Side-chain choices for an antibody Fv against eukaryotic translation initiation factor 1

The target is eukaryotic translation initiation factor 1: MSAIQNLQTFDPFADATKGDDRLPAGTEDYIHIRIQQRNGRKTLTTVQGIADDYDKKKLVKAFKKKFACNGTVIEHPEYGEVIQLQGDQRKNICQFLTDIELAKEEQLKVHGF

The starting Fv, with VH and VL each numbered sequentially: VH: QVQLQESGPGLVKPSETLSLTCTVSGFSISFATWHWVRQAPGKGLEWLGVIQPGGVTKYNTPFTSRLTISVDTSKNQFSLKLSSVTAADTAVYYCARKEYPGDDHWGQGTLVTVSS VL: EIVLTQSPDFQSVTPKEKVTITCRASQSVSNYLHWYQQKPDQSPKLLIKHATTLESGIPSRFSGSGSGTDFTLTINSLEAEDAATYYCQQNNNFPYTFGQGTKLEIK

This is the structural model for those sequences.
């Protein structure tokens, strides 16, 4: 991996080891939306915490088409399947997830604003 | 402009499967959540279930064993199958796209009668 | 499941009067409560979304209020075309539920 190695690689999950905010009683766990910026690289957006009953590959197909971006599902040792999209898709993701009723606005935790 | 149209048989025999299709035009079925709602004659609205992007279906509790909602993206359609029907399933059936920013969209409804 | 109870079930009203319809949820639905109008032989029509927001194209005589468990739909100066059945609907929790409906007739 030739030109990608740089010393300022930002781990998109670095703040995930910070204690999570607890949701009010009777609400579901947070969905975490993060960006990763790398020196000389395009921004990436990650989406963590979508329930396992969702097919993340199908969701990524919809995101790629709707947002005109690349994306994939990655496997994280602690967090399982995580959606990764090219670009800063934080606003687009929040709007889409609430529009399709997958999440409420208060269930979304957006990092890096 | 988004349009939804229900289609399917208007008469279904008891114990058989009620099958309806909603054809969507003016919008990609892959970008929204799609609902089925019914209304028995003279009665109120009853939410049946939904299919979301990502393939998740959510069904109202009485229907979890009998109801299947599915999508055919190549035809831009979604469908409802309700098995083991009785006279109590006689209703007008609506398909809908709800909670999109700005607008709800409903089909005109189709009456399905369950009768021998 | 969240039960929505509307009041009244039926109301016969004179044109130009103010009409109030209530919806009470069995547990909090925050502001995820919506109001629909349905005229005979027609599909439901969204009036008010998220408790208070008027849907585009709906006359300003319609308004909504409340949050949590107690919600109100108000029609200021009733018009003849407002004769319909009105439903509240919640999408805070699956399964989504409708109220039993309130039928308004014009005297």
């Amino acid at each position: 991996m030739s030109a990608i190695q740089n010393l300022q690689t930002f781990d998109p999950f670095a703040d995930a080891t910070k204690g999570d905010d607890r949701l009010p009683a009777g609400t579901e766990d947070y969905i975490h939306i993060r960006i990763q910026q790398r020196n000389g690289r395009k921004t990436l957006t990650t989406v963590q915490g979508i329930a396992d009953d969702y097919d993340k590959k199908k969701l990524v197909k919809a995101f790629k088409k709707k947002f005109a971006c690349n994306g994939t599902v990655i496997e994280h040792p602690e967090y399982g399947e995580v959606i990764q999209l090219q670009g800063d898709q934080r606003k687009n993701i929040c709007q889409f997830l609430t529009d399709i009723e997958l999440a409420k606005e208060e269930q979304l935790k957006v990092h890096g604003f | 402009q988004v349009q939804l149209q229900e289609s399917g048989p208007g008469l279904v025999k008891p114990s058989e499967t009620l099958s309806l299709t909603c054809t969507v035009s003016g919008f990609s079925i892959s970008f929204a959540t799609w609902h089925w709602v019914r209304q028995a004659p003279g009665k109120g609205l009853e939410w049946l279930g939904v299919i979301q992007p990502g393939g998740v279906t959510k069904y109202n509790t009485p229907f979890t064993s009998r109801l299947t909602i599915s999508v055919d993206t190549s035809k831009n359609q979604f469908s409802l199958k309700l098995s083991s029907v009785t006279a109590a399933d006689t209703a007008v059936y609506y398909c809908a796209r709800k909670e999109y920013p700005g607008d709800d969209h409903w089909g005109q409804g189709t009456l399905v009668t369950v009768s021998s | 499941e969240i039960v929505l109870t509307q009041s009244p079930d039926f109301q016969s009203v004179t044109p130009k009067e103010k009409v109030t319809i209530t919806c009470r949820a069995s547990q909090s639905v925050s502001n995820y409560l919506h109001w629909y109008q349905q005229k005979p032989d027609q599909s439901p029509k969204l009036l008010i979304k998220h408790a208070t927001t008027l849907e585009s194209g709906i006359p300003s005589r319609f308004s909504g209020s409340g949050s949590g468990t107690d919600f109100t739909l108000t029609i200021n100066s009733l018009e003849a075309e407002d004769a319909a059945t009105y439903y509240c609907q919640q999408n805070n929790n699956f399964p989504y539920t409708f109220g039993q409906g309130t039928k308004l007739e014009i005297k």

Every structure and binding outcome described here is computed rather than measured.

Q: What is the expected binding outcome of VH Gln52His?

A: Probably much diminished binding. VH Gln52 rests against target Tyr54 and hydrogen-bonds to it and to the backbone of target Ile100 and Glu101. With histidine, no reliable complex emerges. A rigid ring presumably cannot reproduce the bridging done by glutamine's flexible amide.

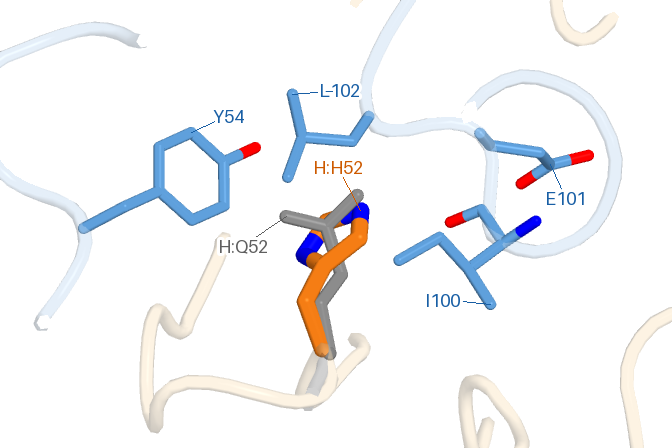
VH Gln52His, with the old side chain gray, the new one orange, and target Tyr54, Ile100, Glu101 and Leu102 blue. In every panel, a dashed line is a polar contact in that particular model; the description keeps to bonds found in a majority of the models.

Q: Is VH Gln52Leu predicted to be deleterious to binding?

A: Yes, deleterious, and the binder's placement becomes uncertain. Leucine is close to glutamine in size, but its side chain cannot hydrogen-bond, which suggests that filling this space is not enough.

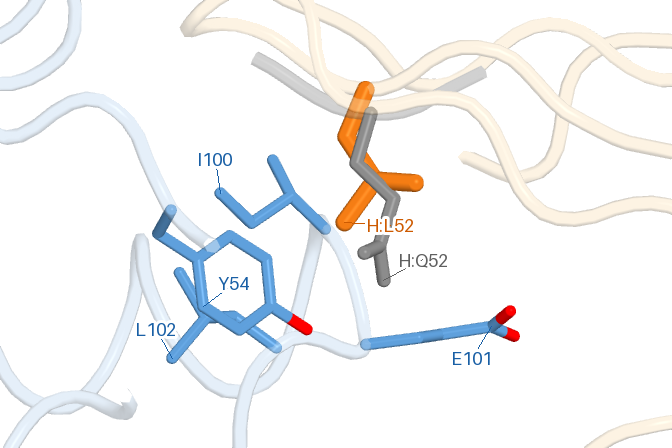
VH Gln52Leu beside target Tyr54, Ile100, Glu101 and Leu102.

Q: Say VL Tyr32Thr goes into the binder. Gain, loss, or no real change?

A: A large predicted loss. VL Tyr32 lies against target Lys104 and hydrogen-bonds to target Glu106. The variant has no dependable docked structure, but threonine is probably too short to do either job.

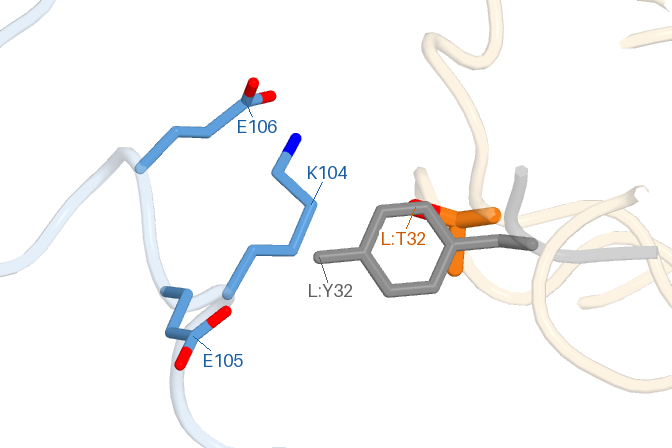
VL Tyr32Thr beside target Lys104, Glu105 and Glu106.

Q: Is the VH Pro53Leu variant a weaker or stronger partner for the target?

A: Far weaker, by prediction. VH Pro53 sits against the hydrophobic target residues Phe96 and Ile100. Leucine is also hydrophobic, yet yields no convincing complex, so proline's compact shape or its restraint of CDR-H2 may be what matters.

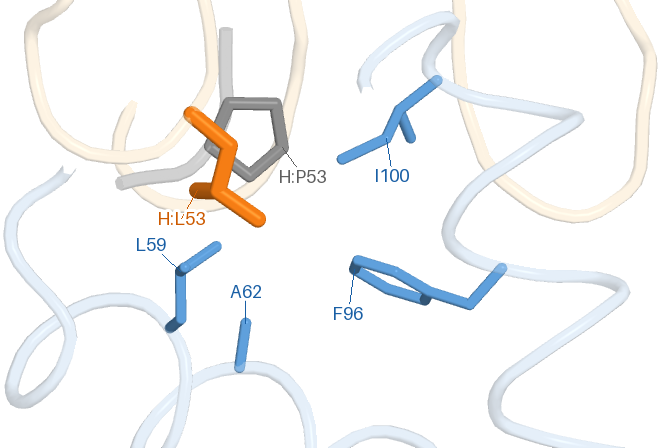
VH Pro53Leu near target Leu59, Ala62, Phe96 and Ile100.

Q: What is the expected outcome of VH Glu99Lys?

A: Probably improved binding, and this variant displaces the start as the incumbent. In CDR-H3, glutamate only grazes target Asp99, whereas lysine settles against it. VH Tyr100 also gains contact with target Glu105. A positive charge likely suits this acidic patch better than a negative one.

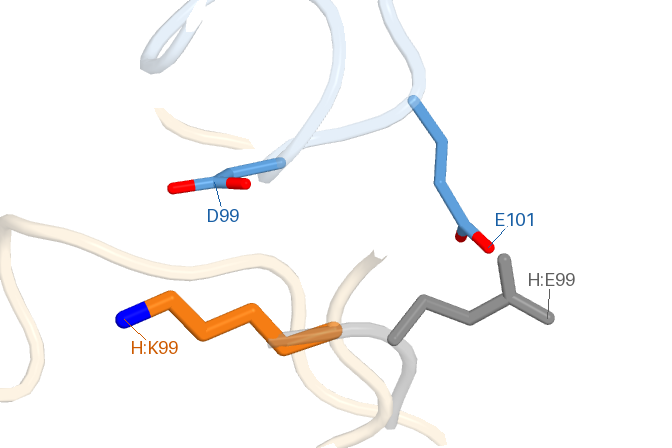
VH Glu99Lys beside target Asp99 and Glu101.

Q: Is VH Phe31Leu predicted to harm binding?

A: No; it is advantageous, and is carried forward. Both side chains touch target Ala62, Lys65, Lys66 and Phe96, but with leucine, VH Ser28 gains a hydrogen bond to target Lys65. The smaller residue may let CDR-H1 sit more comfortably along this helix.

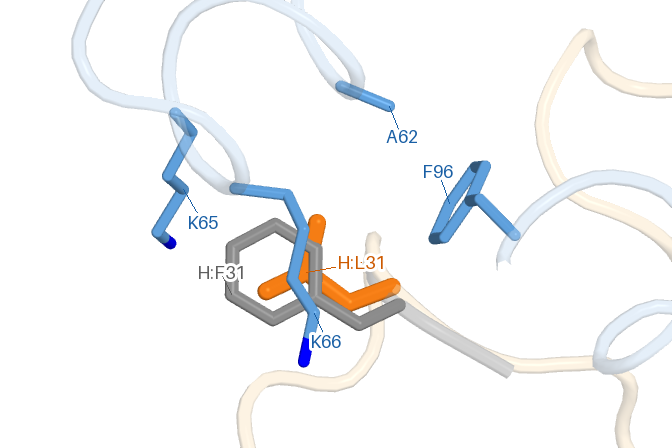
VH Phe31Leu among target Ala62, Lys65, Lys66 and Phe96.

Q: Say the next step is VH Thr33Ser. Gain, loss, or no real change?

A: A predicted gain, which the incumbent keeps. Both residues touch target Ile100 and hydrogen-bond to its backbone, so the contacts do not explain the difference. Shedding a methyl group may ease a tight fit.

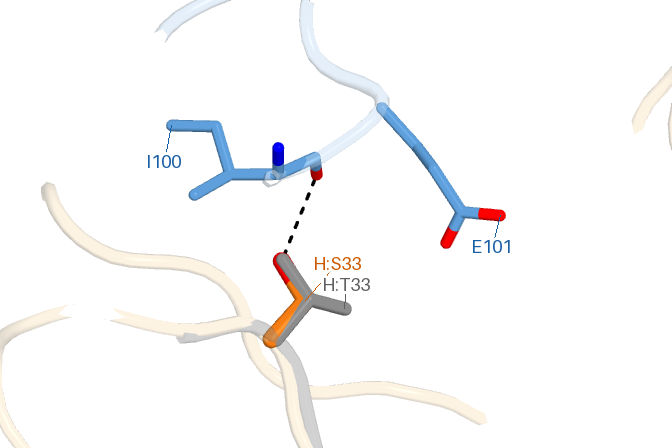
VH Thr33Ser beside target Ile100 and Glu101.

Q: Does the reversion VH Leu31Phe make a weaker or stronger partner?

A: Weaker, the prediction suggests, so leucine stays. In this comparison phenylalanine trades contact with target Ala62 for Phe96. VH Ser28 loses its hydrogen bond to target Lys65, and VH Ser33 switches its bond from the target's Ile100 backbone to Glu101. The ring seems to nudge its loop neighbours.

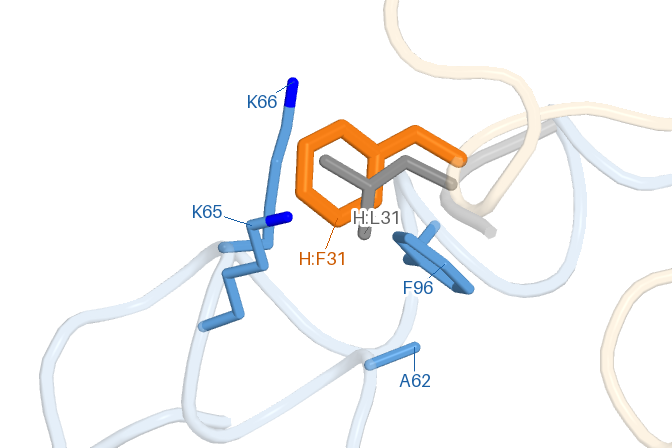
VH Leu31Phe among target Ala62, Lys65, Lys66 and Phe96.

Q: What should we expect of VH Ser33Val?

A: Sharply diminished predicted binding. Valine still touches target Ile100 but has no hydroxyl to bond with its backbone. VH His35 also loses a hydrogen bond to target Glu101. A new salt bridge from VH Lys99 to target Asp99 apparently cannot compensate.

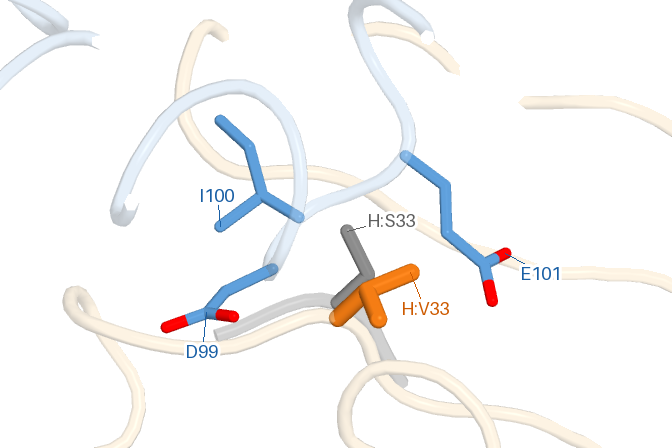
VH Ser33Val beside target Asp99, Ile100 and Glu101.

Q: Is VH Ala32Leu deleterious to modelled binding?

A: Yes, severely. Alanine and leucine alike only brush target Ile100, so the contacts offer no explanation. The extra bulk might distort CDR-H1 between VH Leu31 and Ser33, which both engage the target.

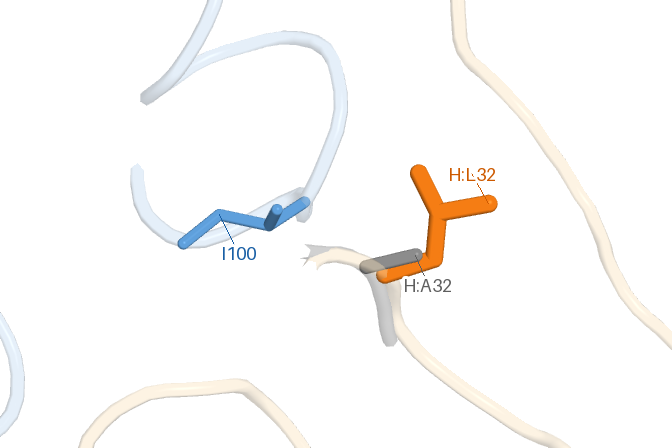
VH Ala32Leu near target Ile100.

Q: Suppose the binder carries VH Pro101Ser. Gain, loss, or no real change?

A: A computed gain, and the replacement joins the incumbent. Proline makes no consistent contact with the target, while serine hydrogen-bonds to target Asp99 through both backbone and side chain. Serine brings a backbone NH and a hydroxyl, donors that proline lacks and that plausibly suit an aspartate.

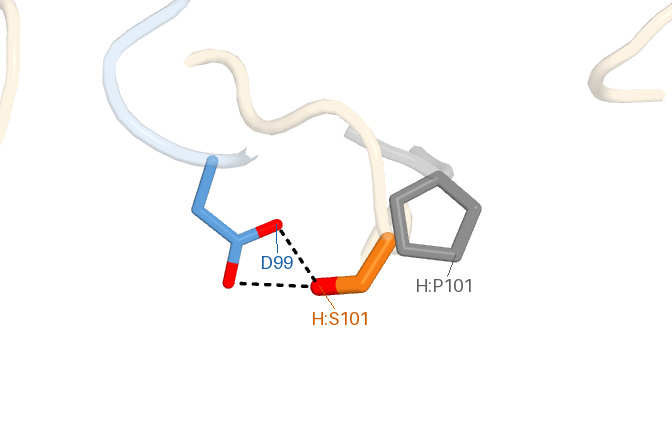
VH Pro101Ser beside target Asp99.

Q: Is the VH Ser33Tyr variant a weaker or stronger partner?

A: Much weaker, as modelled. Serine fits against target Ile100 and bonds to its backbone, whereas the tyrosine variant cannot be placed with confidence. Since threonine is workable and valine fares badly, the site seems to need a hydroxyl on a short side chain.

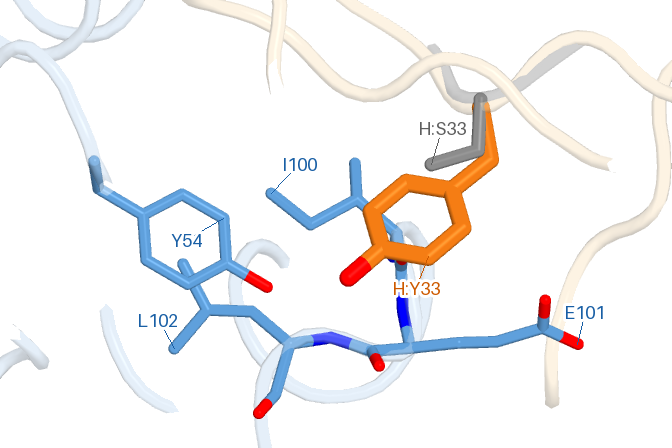
VH Ser33Tyr, overlaid on the earlier design's pose, with target Tyr54, Ile100, Glu101 and Leu102.

Q: What is the expected binding outcome of VH Tyr100Phe?

A: Probably unchanged binding, so the incumbent stands. Tyrosine touches target Thr98 and Glu105 and hydrogen-bonds to the latter. Phenylalanine keeps the first contact and loses the second, while a new backbone-to-backbone bond with target Asp99 may make up the difference.

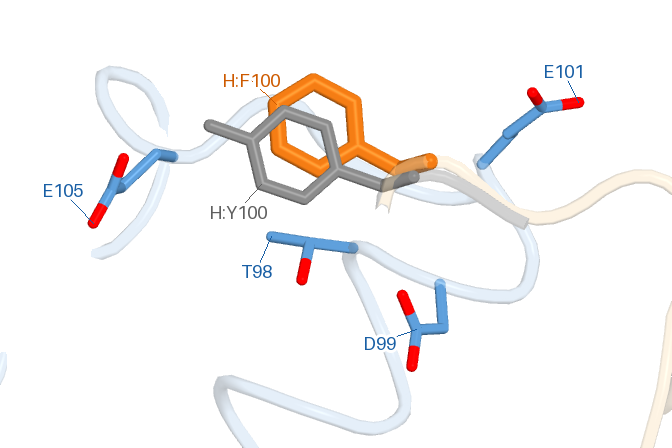
VH Tyr100Phe near target Thr98, Asp99, Glu101 and Glu105.

Q: Is VH Gly54Asn predicted to be deleterious?

A: Yes, strongly. Glycine's backbone hydrogen-bonds to that of target Asp55, and asparagine gives this up to lean on target Tyr54 and Leu59. Elsewhere, VH Ser33 switches its bond from target Ile100 to Glu101, VH Val56 leaves target Asp53, and VH Tyr100 no longer rests on target Glu105. VH Ser30 and Leu31 gain contacts with target Lys65 and Phe96, respectively. Making room for a side chain here seems to shift much of the interface.

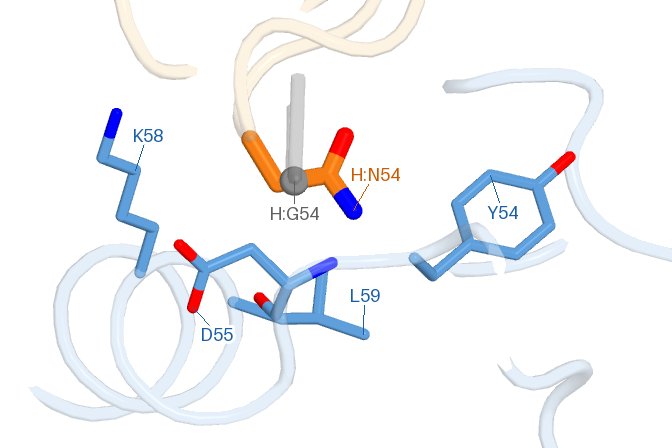
VH Gly54Asn near target Tyr54, Asp55, Lys58 and Leu59.

Q: Say VH Leu31Phe is tried with VH Ser101 now present. Gain, loss, or no real change?

A: No real predicted change, and leucine remains. The ring again trades target Ala62 for Phe96, with the same changes at VH Ser28 and Ser33. This time VH Tyr100 shifts its packing from target Glu105 to Glu101, and VH Lys99 forms a salt bridge with target Asp99, possibly offsetting the losses. Leucine's advantage appears to depend on context.

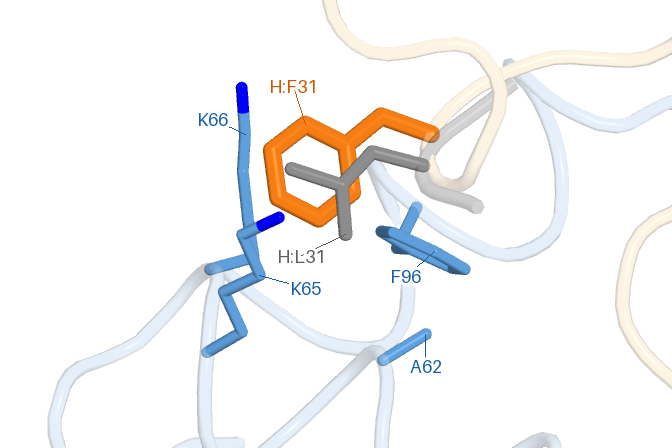
VH Leu31Phe beside target Ala62, Lys65, Lys66 and Phe96.

Q: Does VH Tyr100Thr make a weaker or stronger partner?

A: Apparently neither, by prediction, so tyrosine is retained. Threonine gives up the ring's packing and the bond to target Glu105, but hydrogen-bonds to the backbone of target Thr98. As with phenylalanine, a backbone bond may stand in for the lost contacts.

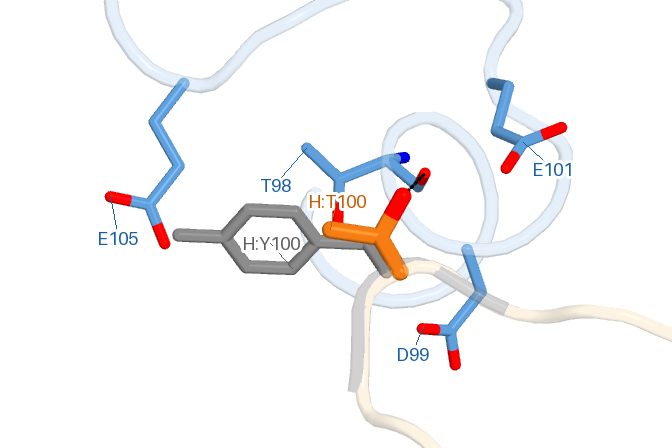
VH Tyr100Thr near target Thr98, Asp99, Glu101 and Glu105.

The best design overall is VH Phe31Leu + Thr33Ser + Glu99Lys + Pro101Ser with VL unchanged, and it is predicted to bind far better than the start: VH: QVQLQESGPGLVKPSETLSLTCTVSGFSISLASWHWVRQAPGKGLEWLGVIQPGGVTKYNTPFTSRLTISVDTSKNQFSLKLSSVTAADTAVYYCARKKYSGDDHWGQGTLVTVSS VL: EIVLTQSPDFQSVTPKEKVTITCRASQSVSNYLHWYQQKPDQSPKLLIKHATTLESGIPSRFSGSGSGTDFTLTINSLEAEDAATYYCQQNNNFPYTFGQGTKLEIK

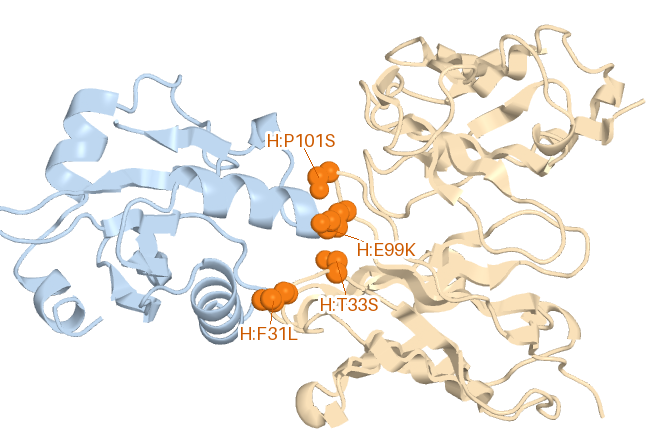
The final complex, with the target pale blue, the binder pale orange, and side chains that differ from the start as orange spheres.

For this target, the predictions favor a close fit around its Tyr54, Ile100 and Glu101: an amide at VH 52, proline at VH 53, glycine at VH 54, and a small hydroxyl residue at VH 33 beside a small VH 32. Facing target Asp99, they favor a positive charge at VH 99 and hydrogen-bond donors at VH 101. Leucine at VH 31 matches or beats phenylalanine against the target's Lys65 and Lys66, and tyrosine at VL 32 spans target Lys104 and Glu106. VH His35, VL Asn91 and VL Tyr96 hydrogen-bond to target Glu101, and VL Asn92 to target Lys104, though no step tests them. VH 100 is tolerant, accepting tyrosine, phenylalanine or threonine.

The predictions disfavor added bulk at VH 32, 33, 53 or 54, losing the VH 33 hydroxyl or the VH 52 amide, shortening VL Tyr32, and placing an acidic side chain opposite target Asp99.